Engineer: The target is a 3-oxoacyl-ACP reductase from Lactobacillales, an enzyme of fatty acid synthesis; the sequence may be only one domain of it. The binder is a nanobody, numbered sequentially along the chain.
Target sequence: MSQTYTVITGASSGIGQAFAYKMASEGRNIIINGRNKKRLDETKKQAKELGAGQVLAYTADLVTGDEAEKFAQYCFDKGQIENFVHCLGFGDFSTISDQAYTQIAKLTHTNLLLTMFLSKRFAAGMLHQDTKANNITLIASVAGLIQTPKSAVYAASKAGVHAFANGLRQDLWSTKIKVTCILPGPVDTAFFDIADKDGSYFKNVQSFATTPEIVADKMATAIERGQFEVVVPFYYDIMNRLMRLAPSLAYRLIHMTYEKGQFRD
Starting nanobody: QVQLQESGGGLVQAGGSLRLSCAASGYTILFENMGWYRQAPGKEREFVAAINPVGITNYADSVKGRFTISRDNAKNTVYLQMNSLKPEDTAVYYCAALNVFDGRLRYWGQGTQVTVSS

Co-folded model of the target and the binder:
């Protein structure tokens, strides 16, 4: 008998790890991927302790199309893939003049190109399975909606993921595959970094911060309900809608909060 | 130069009220999560209240129903109305600003002392 799995990339840390723990606490079977074997084995161990069914770990960087194909084939060889949850990505928040061609290429490749290829490949495999329903979940960002200084390449890559999710949904509209796009705001430990120095208010400051656990909880709900798109926290959706009414004014106001030092004044 | 300046602290009897103000200069709070924190002697600094750019508020359980945070973007100022004060509310109160787009805590105020006597 084939088992049914949720596949999670980027599971060694951050949102992917938190989501792996969420699925584990629900007793699900998971296949987790990350590039660091030690960190991925730690995720596997903790997922088992949280009550996961089967936990399969696949350590690979997925840099080439061949490596991405091998990973996908491994997953479909293990059983039926109900959900593909793609959390692999990274940020680079530098003034555009400080970003070398190689950094721009790497960010674009990892955040956008790999996302598109793996989504295509998993969709194809899911359509050949006799599962009743499937989900593909992609992680974009509020940065793809509302751009700020030092975010140009990162924001472009995440806007690309958001547009791709919408386009993929059109292609899969009449199929059993639902496409969910998650747009988190900053998942930031900056308050936690300050608290680490002092330690005294770390837990109480978390009401300002979006944590990987908060995002993972919203992701699980969105997949269960077949939601099209979830902005986390919700107020970024409100802000984006208001800013679209007068975008030139909105971007001037955003820039005023970043005054000085972005470029020569 | 960017500054957050708290005011409105002082000595008050238990059951009394105070209103703290936090005036920002050198930048706009329009896209900031603004918050109030407090630190009693020998205690860790703790969250009190926050208000985001669209007016959604959040409060620590210990102050819910007694404290109200508000903002006046035109005056570039955030307020904390503290009612039904208890001796346990005695602390230095700090204003803080966190940019909503990069999630970084940008600024702290210098603090204002609130002392609640029994």
How does the starting design sit?

Analyst: These structures and rankings are computed; nobody has measured any binding. In the model, all three CDRs and part of the framework face a largely greasy surface of helices and loops. Binder V100 and F101 lie against target residues including M239, while binder L30 and F31 reach L253. Binder Y37, F47, A50 and L98 surround target F208. Polar contacts sit among these: binder N33 bonds to target Y235, and binder D102 to target Y258.

Engineer: Take V100->F in CDR3. What does V100 do beforehand?

Analyst: It packs against target Y235, Y236 and M239, and its backbone hydrogen-bonds to Y236. The variant comes out ahead in the prediction, so F100 is carried forward. F100 keeps all those contacts, though the pose shifts and N33 loses its bond to Y235. A larger aromatic side chain probably suits this aromatic, greasy patch better.

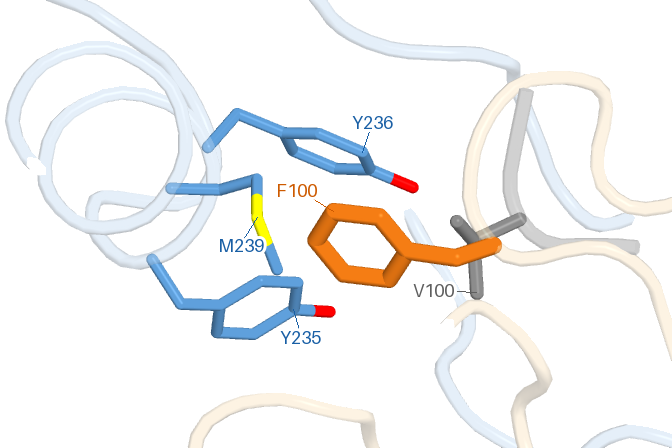
The V100->F mutation, with the old side chain in gray, the new one in orange and target residues Y235, Y236 and M239 in blue. These views use one predicted model apiece and draw its polar contacts as dashes; the discussion ignores those that don't recur across predictions.

Engineer: On that design, what about N58->L in CDR2?

Analyst: The N58 side chain hydrogen-bonds to the backbone of target S207 and packs on F208. With leucine there, the variant falls far behind in the prediction, and N58 stays. L58 still packs on F208 but has no bond to S207. A likely reason is that a nonpolar side chain cannot replace that polar contact.

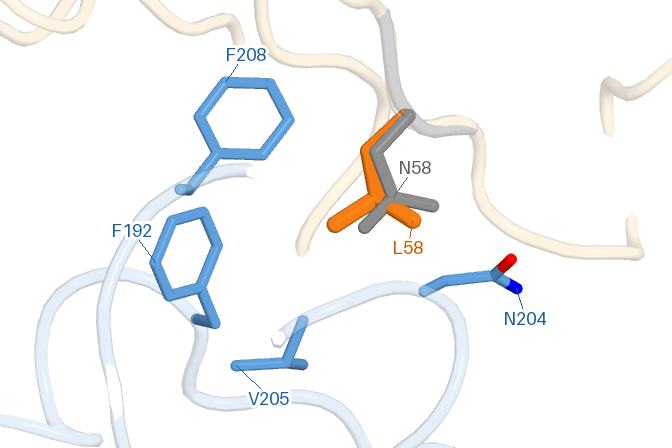
The N58->L mutation near target residues F192, N204, V205 and F208, with the old binder laid onto the new pose.

Engineer: The next variant pairs L30->I in CDR1 with R106->D in CDR3.

Analyst: L30 packs on target L253, and the R106 side chain hydrogen-bonds to the backbone of T257. Together the mutations come out far behind in the prediction, and both are dropped. The model cannot place the altered interface reliably, so there are no new contacts to read. Swapping a long positive side chain for a short negative one may be the larger disturbance, but the pair doesn't separate the two.

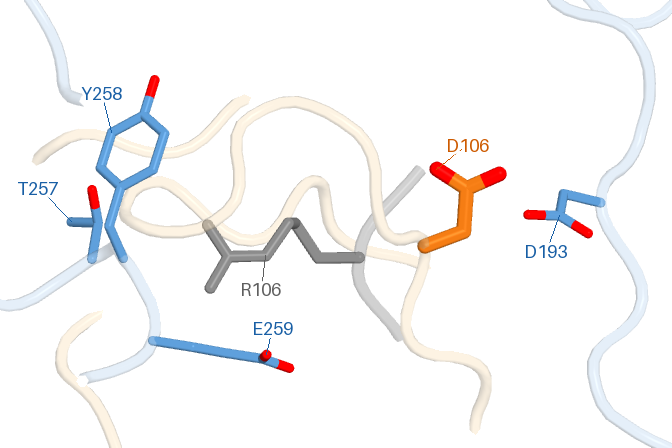
The R106->D mutation near target residues D193, T257, Y258 and E259, with the variant laid onto the earlier design's pose.

Engineer: Now F100->G together with L105->F, both in CDR3.

Analyst: F100 holds the Y235, Y236 and M239 patch, while L105 has no lasting contact with the target. This variant also ends up far behind in the prediction, leaving the best design so far unchanged. Its pose is too uncertain to interpret. Glycine removes the whole aromatic side chain, which plausibly hurts, though L105->F could contribute.

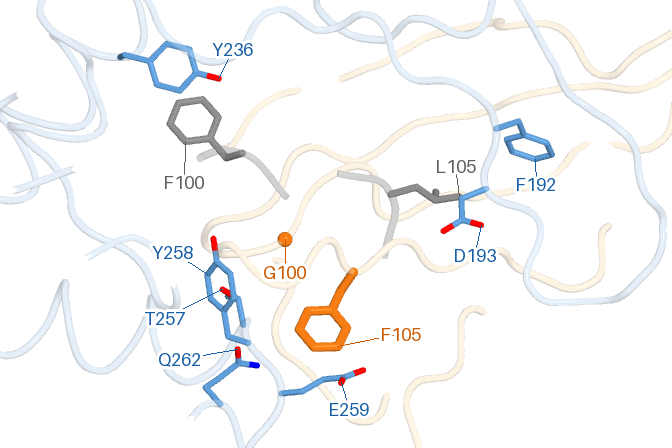
The F100->G and L105->F mutations near target residues F192, D193, Y236, T257, Y258, E259 and Q262, with the variant laid onto the earlier design's pose.

Engineer: Then V54->A in CDR2 with F100->M.

Analyst: V54 packs on target I238 and M239, next to the patch under F100. The pair comes out far behind in the prediction and is not kept. Again the model gives no dependable contacts for the new residues. Alanine offers less greasy surface and methionine lacks an aromatic ring; either loss, or both, could matter.

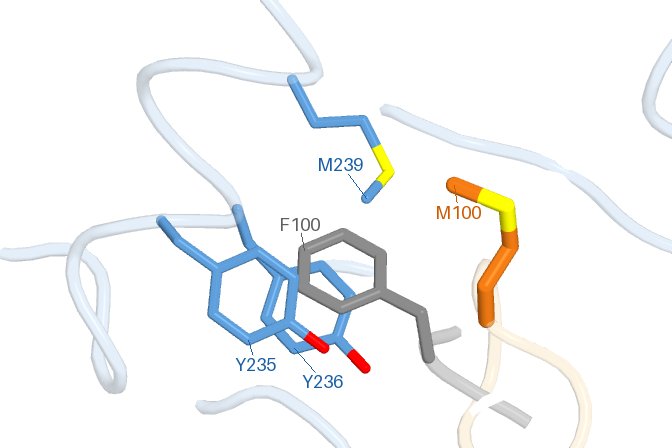
The F100->M mutation beside target residues Y235, Y236 and M239.

Engineer: What of N52->M, also in CDR2?

Analyst: N52 packs on target F208. The mutation puts the variant far behind in the prediction, so asparagine remains. M52 keeps F208 and even adds Y235, but the pose moves: L30 loses L253, and F31 loses M239 and I254. The bulkier side chain may gain its local contact at the expense of CDR1.

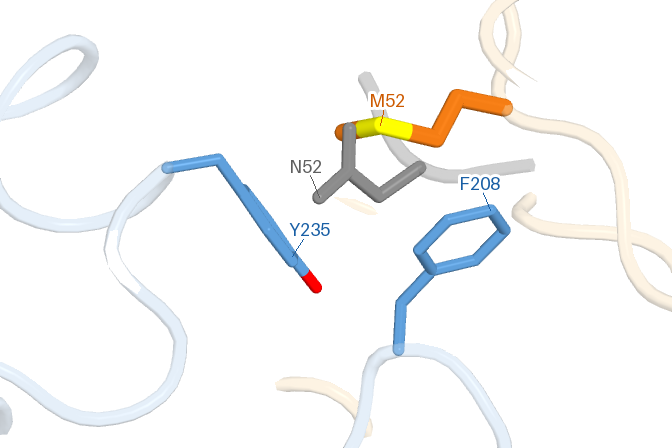
The N52->M mutation beside target residues F208 and Y235.

Engineer: And E32->S in CDR1?

Analyst: E32 only grazes target T257. Even so, the variant lands far behind in the prediction, and E32 is retained. S32 has no reliably placed contact. Serine is smaller and uncharged, but so slight a starting contact doesn't explain so large a drop.

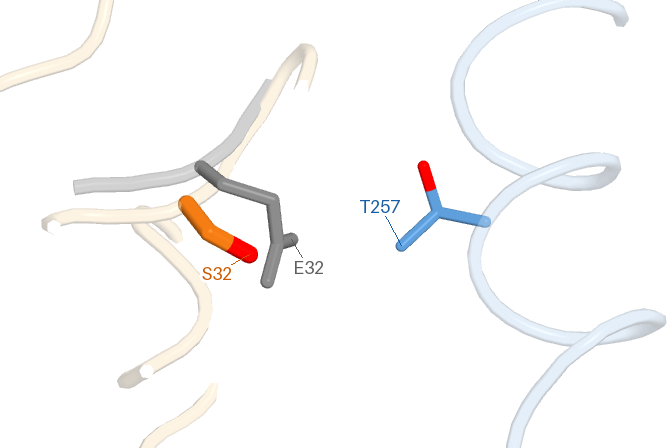
The E32->S mutation beside target residue T257.

Engineer: Next is I51->M in CDR2.

Analyst: I51 sits at the edge of the contact with target F208, touching it only lightly. Here the prediction is about level, and the best design so far stands. M51 touches F208 just as lightly. Elsewhere W108 gains V205 while R106 loses its bond to the T257 backbone. One greasy side chain replaces another, which fits the small effect.

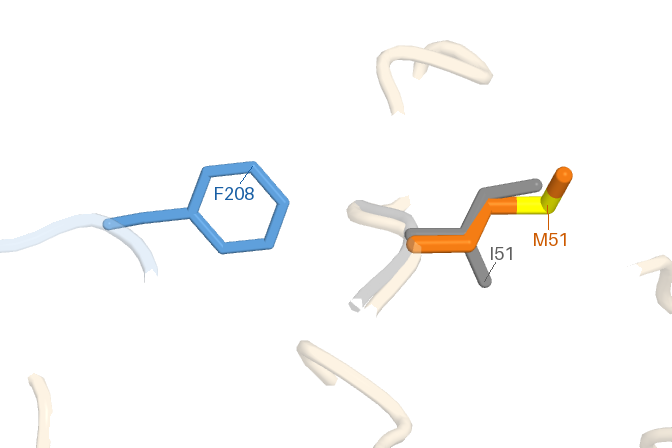
The I51->M mutation beside target residue F208.

Engineer: In CDR3, consider G103->M.

Analyst: G103 has only a marginal contact with target P186. The variant comes out roughly even in the prediction and is not carried forward. M103 packs on P186, F208 and A209, but F47 loses its contact with S207 and N58 its bond to the S207 backbone. The added greasy contact may be offset by those losses.

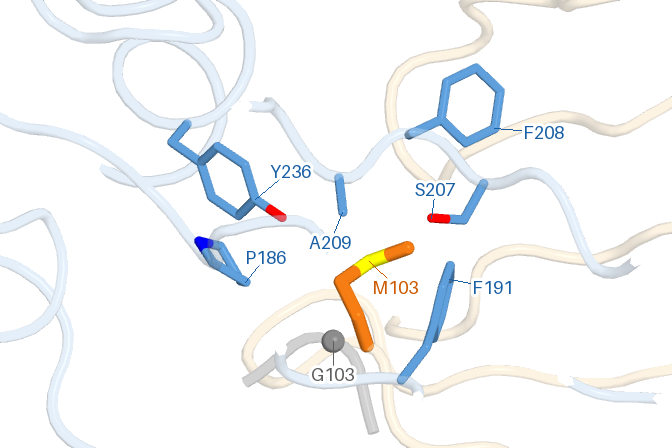
The G103->M mutation among target residues P186, F191, S207, F208, A209 and Y236.

Engineer: Same position, but G103->N?

Analyst: The starting point is the same glycine, brushing P186. This variant comes out ahead in the prediction, and N103 joins F100 in the best design so far. N103 packs on P186 and Q206, and its backbone hydrogen-bonds to Q206; F101 gives up M243. A polar side chain probably sits comfortably beside polar Q206.

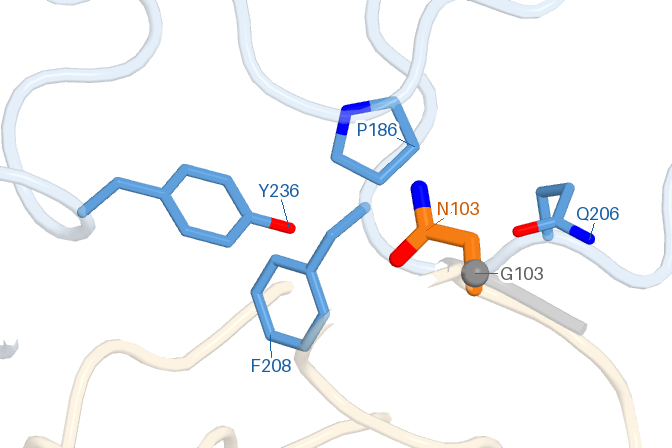
The G103->N mutation among target residues P186, Q206, F208 and Y236.

Engineer: From there, P53->V in CDR2 plus L98->F in CDR3.

Analyst: P53 lightly touches target M239, and L98 packs on V205 and Q206. The two together come out far behind in the prediction, so neither is kept. V53 holds no stable contact, F98 turns up against F191 instead, and F31 loses M239 and I254 as the pose shifts. The larger ring at 98 may not fit the old site, but P53->V remains a possible cause.

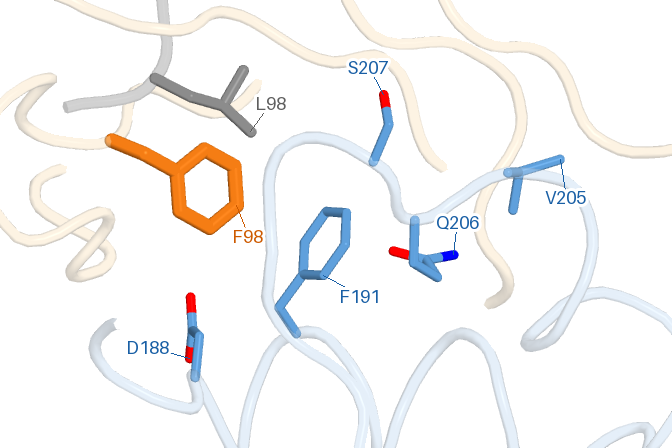
The L98->F mutation among target residues D188, F191, V205, Q206 and S207.

Engineer: What if position 100 goes back, F100->V, with N103 in place?

Analyst: F100 still packs on Y235, Y236 and M239 and makes its backbone bond to Y236. Going back drops the design far behind in the prediction, and F100 stays. V100 retains the backbone bond, Y236 and M239, but loses Y235. Since the bond survives, the smaller, nonaromatic side chain is the likelier problem.

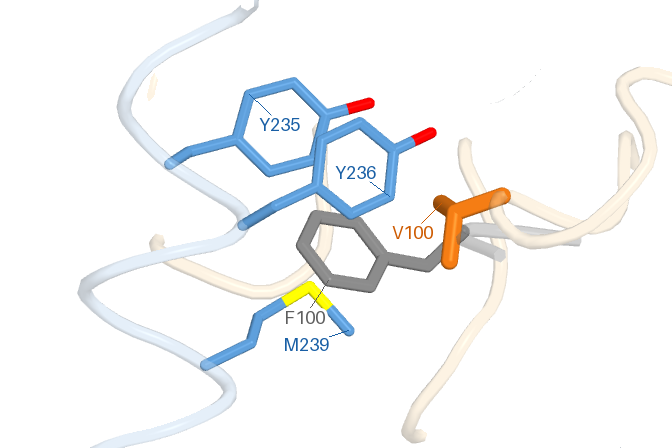
The F100->V mutation beside target residues Y235, Y236 and M239.

Engineer: And V54->I?

Analyst: V54 packs on target Y235, I238 and M239. The outcome is close to a tie in the prediction, and valine is kept. I54 holds I238 and M239 but not Y235. The two side chains are similar in greasiness and size, so a small effect is reasonable.

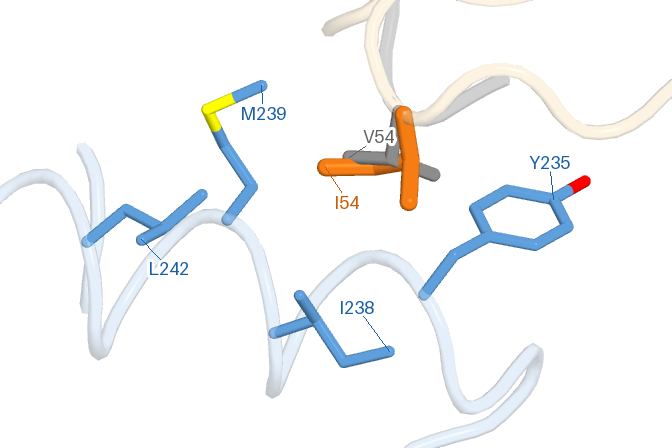
The V54->I mutation among target residues Y235, I238, M239 and L242.

Engineer: Now a pair across two loops: F31->V in CDR1 and L98->V in CDR3.

Analyst: F31 packs on target M239, L253 and I254; L98 packs on V205 and Q206. The pair comes out ahead in the prediction, and both valines are carried forward. Their own contacts shrink: V31 keeps only L253, and V98 just brushes V205. Meanwhile E32 packs on T257 and N99 hydrogen-bonds to it. Less bulk may let the neighbors settle better, but which mutation helps is unresolved.

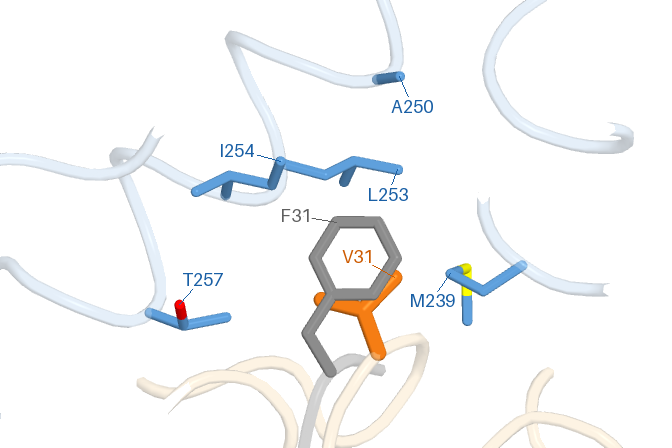
The F31->V mutation among target residues M239, A250, L253, I254 and T257.

Engineer: With those in place, E32->Y?

Analyst: E32 now packs on target T257. The variant comes out far behind in the prediction, and E32 stays. Y32 still packs on T257, but the pose shifts, Y37 loses its bond to the V205 backbone, and N99 loses Y258. Tyrosine's bulk and lack of acidic charge may both count.

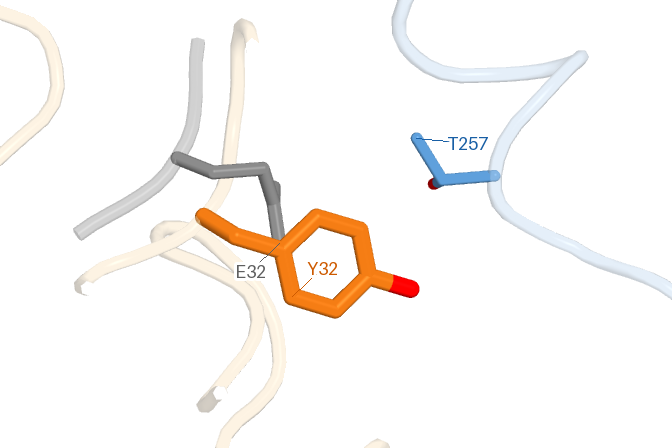
The E32->Y mutation beside target residue T257.

Engineer: Which design stands at the end?

Analyst: The one carrying V100->F, G103->N, F31->V and L98->V, which comes out far ahead of the starting design in the prediction.
Final nanobody: QVQLQESGGGLVQAGGSLRLSCAASGYTILVENMGWYRQAPGKEREFVAAINPVGITNYADSVKGRFTISRDNAKNTVYLQMNSLKPEDTAVYYCAAVNFFDNRLRYWGQGTQVTVSS

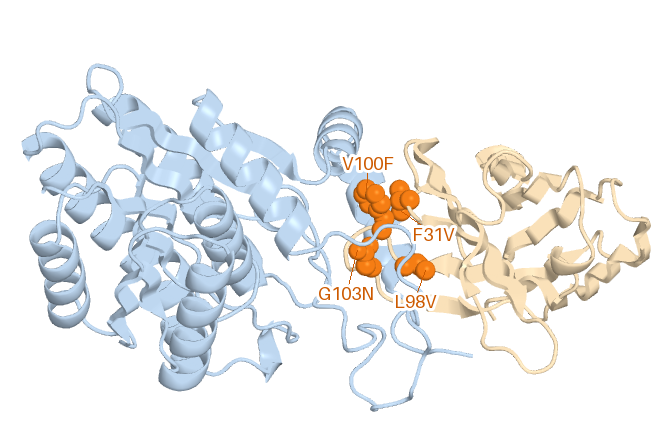
The whole final complex, with the target in pale blue, the binder in pale orange and the side chains that differ from the start as orange spheres.

Engineer: So what does this target want from a binder?

Analyst: The predictions favor a large aromatic at binder position 100, against target Y235, Y236 and M239. Valine there falls behind on its own, and glycine and methionine do so in pairs. Next to it, position 54 accepts valine or isoleucine; alanine is doubtful, having been tried only alongside F100->M.

Around that greasy center, polar residues matter. Asparagine is favored at 58, facing the S207 backbone and F208, and at 52, against F208; leucine and methionine, respectively, are poor replacements. At 103, asparagine beside P186 and Q206 is preferred, while methionine merely matches glycine. Keep glutamate at 32, near T257: both serine and tyrosine fall far behind, though the contacts don't fully show why.

Other lessons are less certain. Valines at 31 and 98 are favored as a pair, and phenylalanine at 98 looks risky, though it was tried only with P53->V. Arginine at 106 is the safer choice over aspartate, which was tested only with L30->I. Above all, avoid judging a mutation by its own new contacts: N52->M gains one and still falls behind, while F31->V and L98->V together lose several and come out ahead.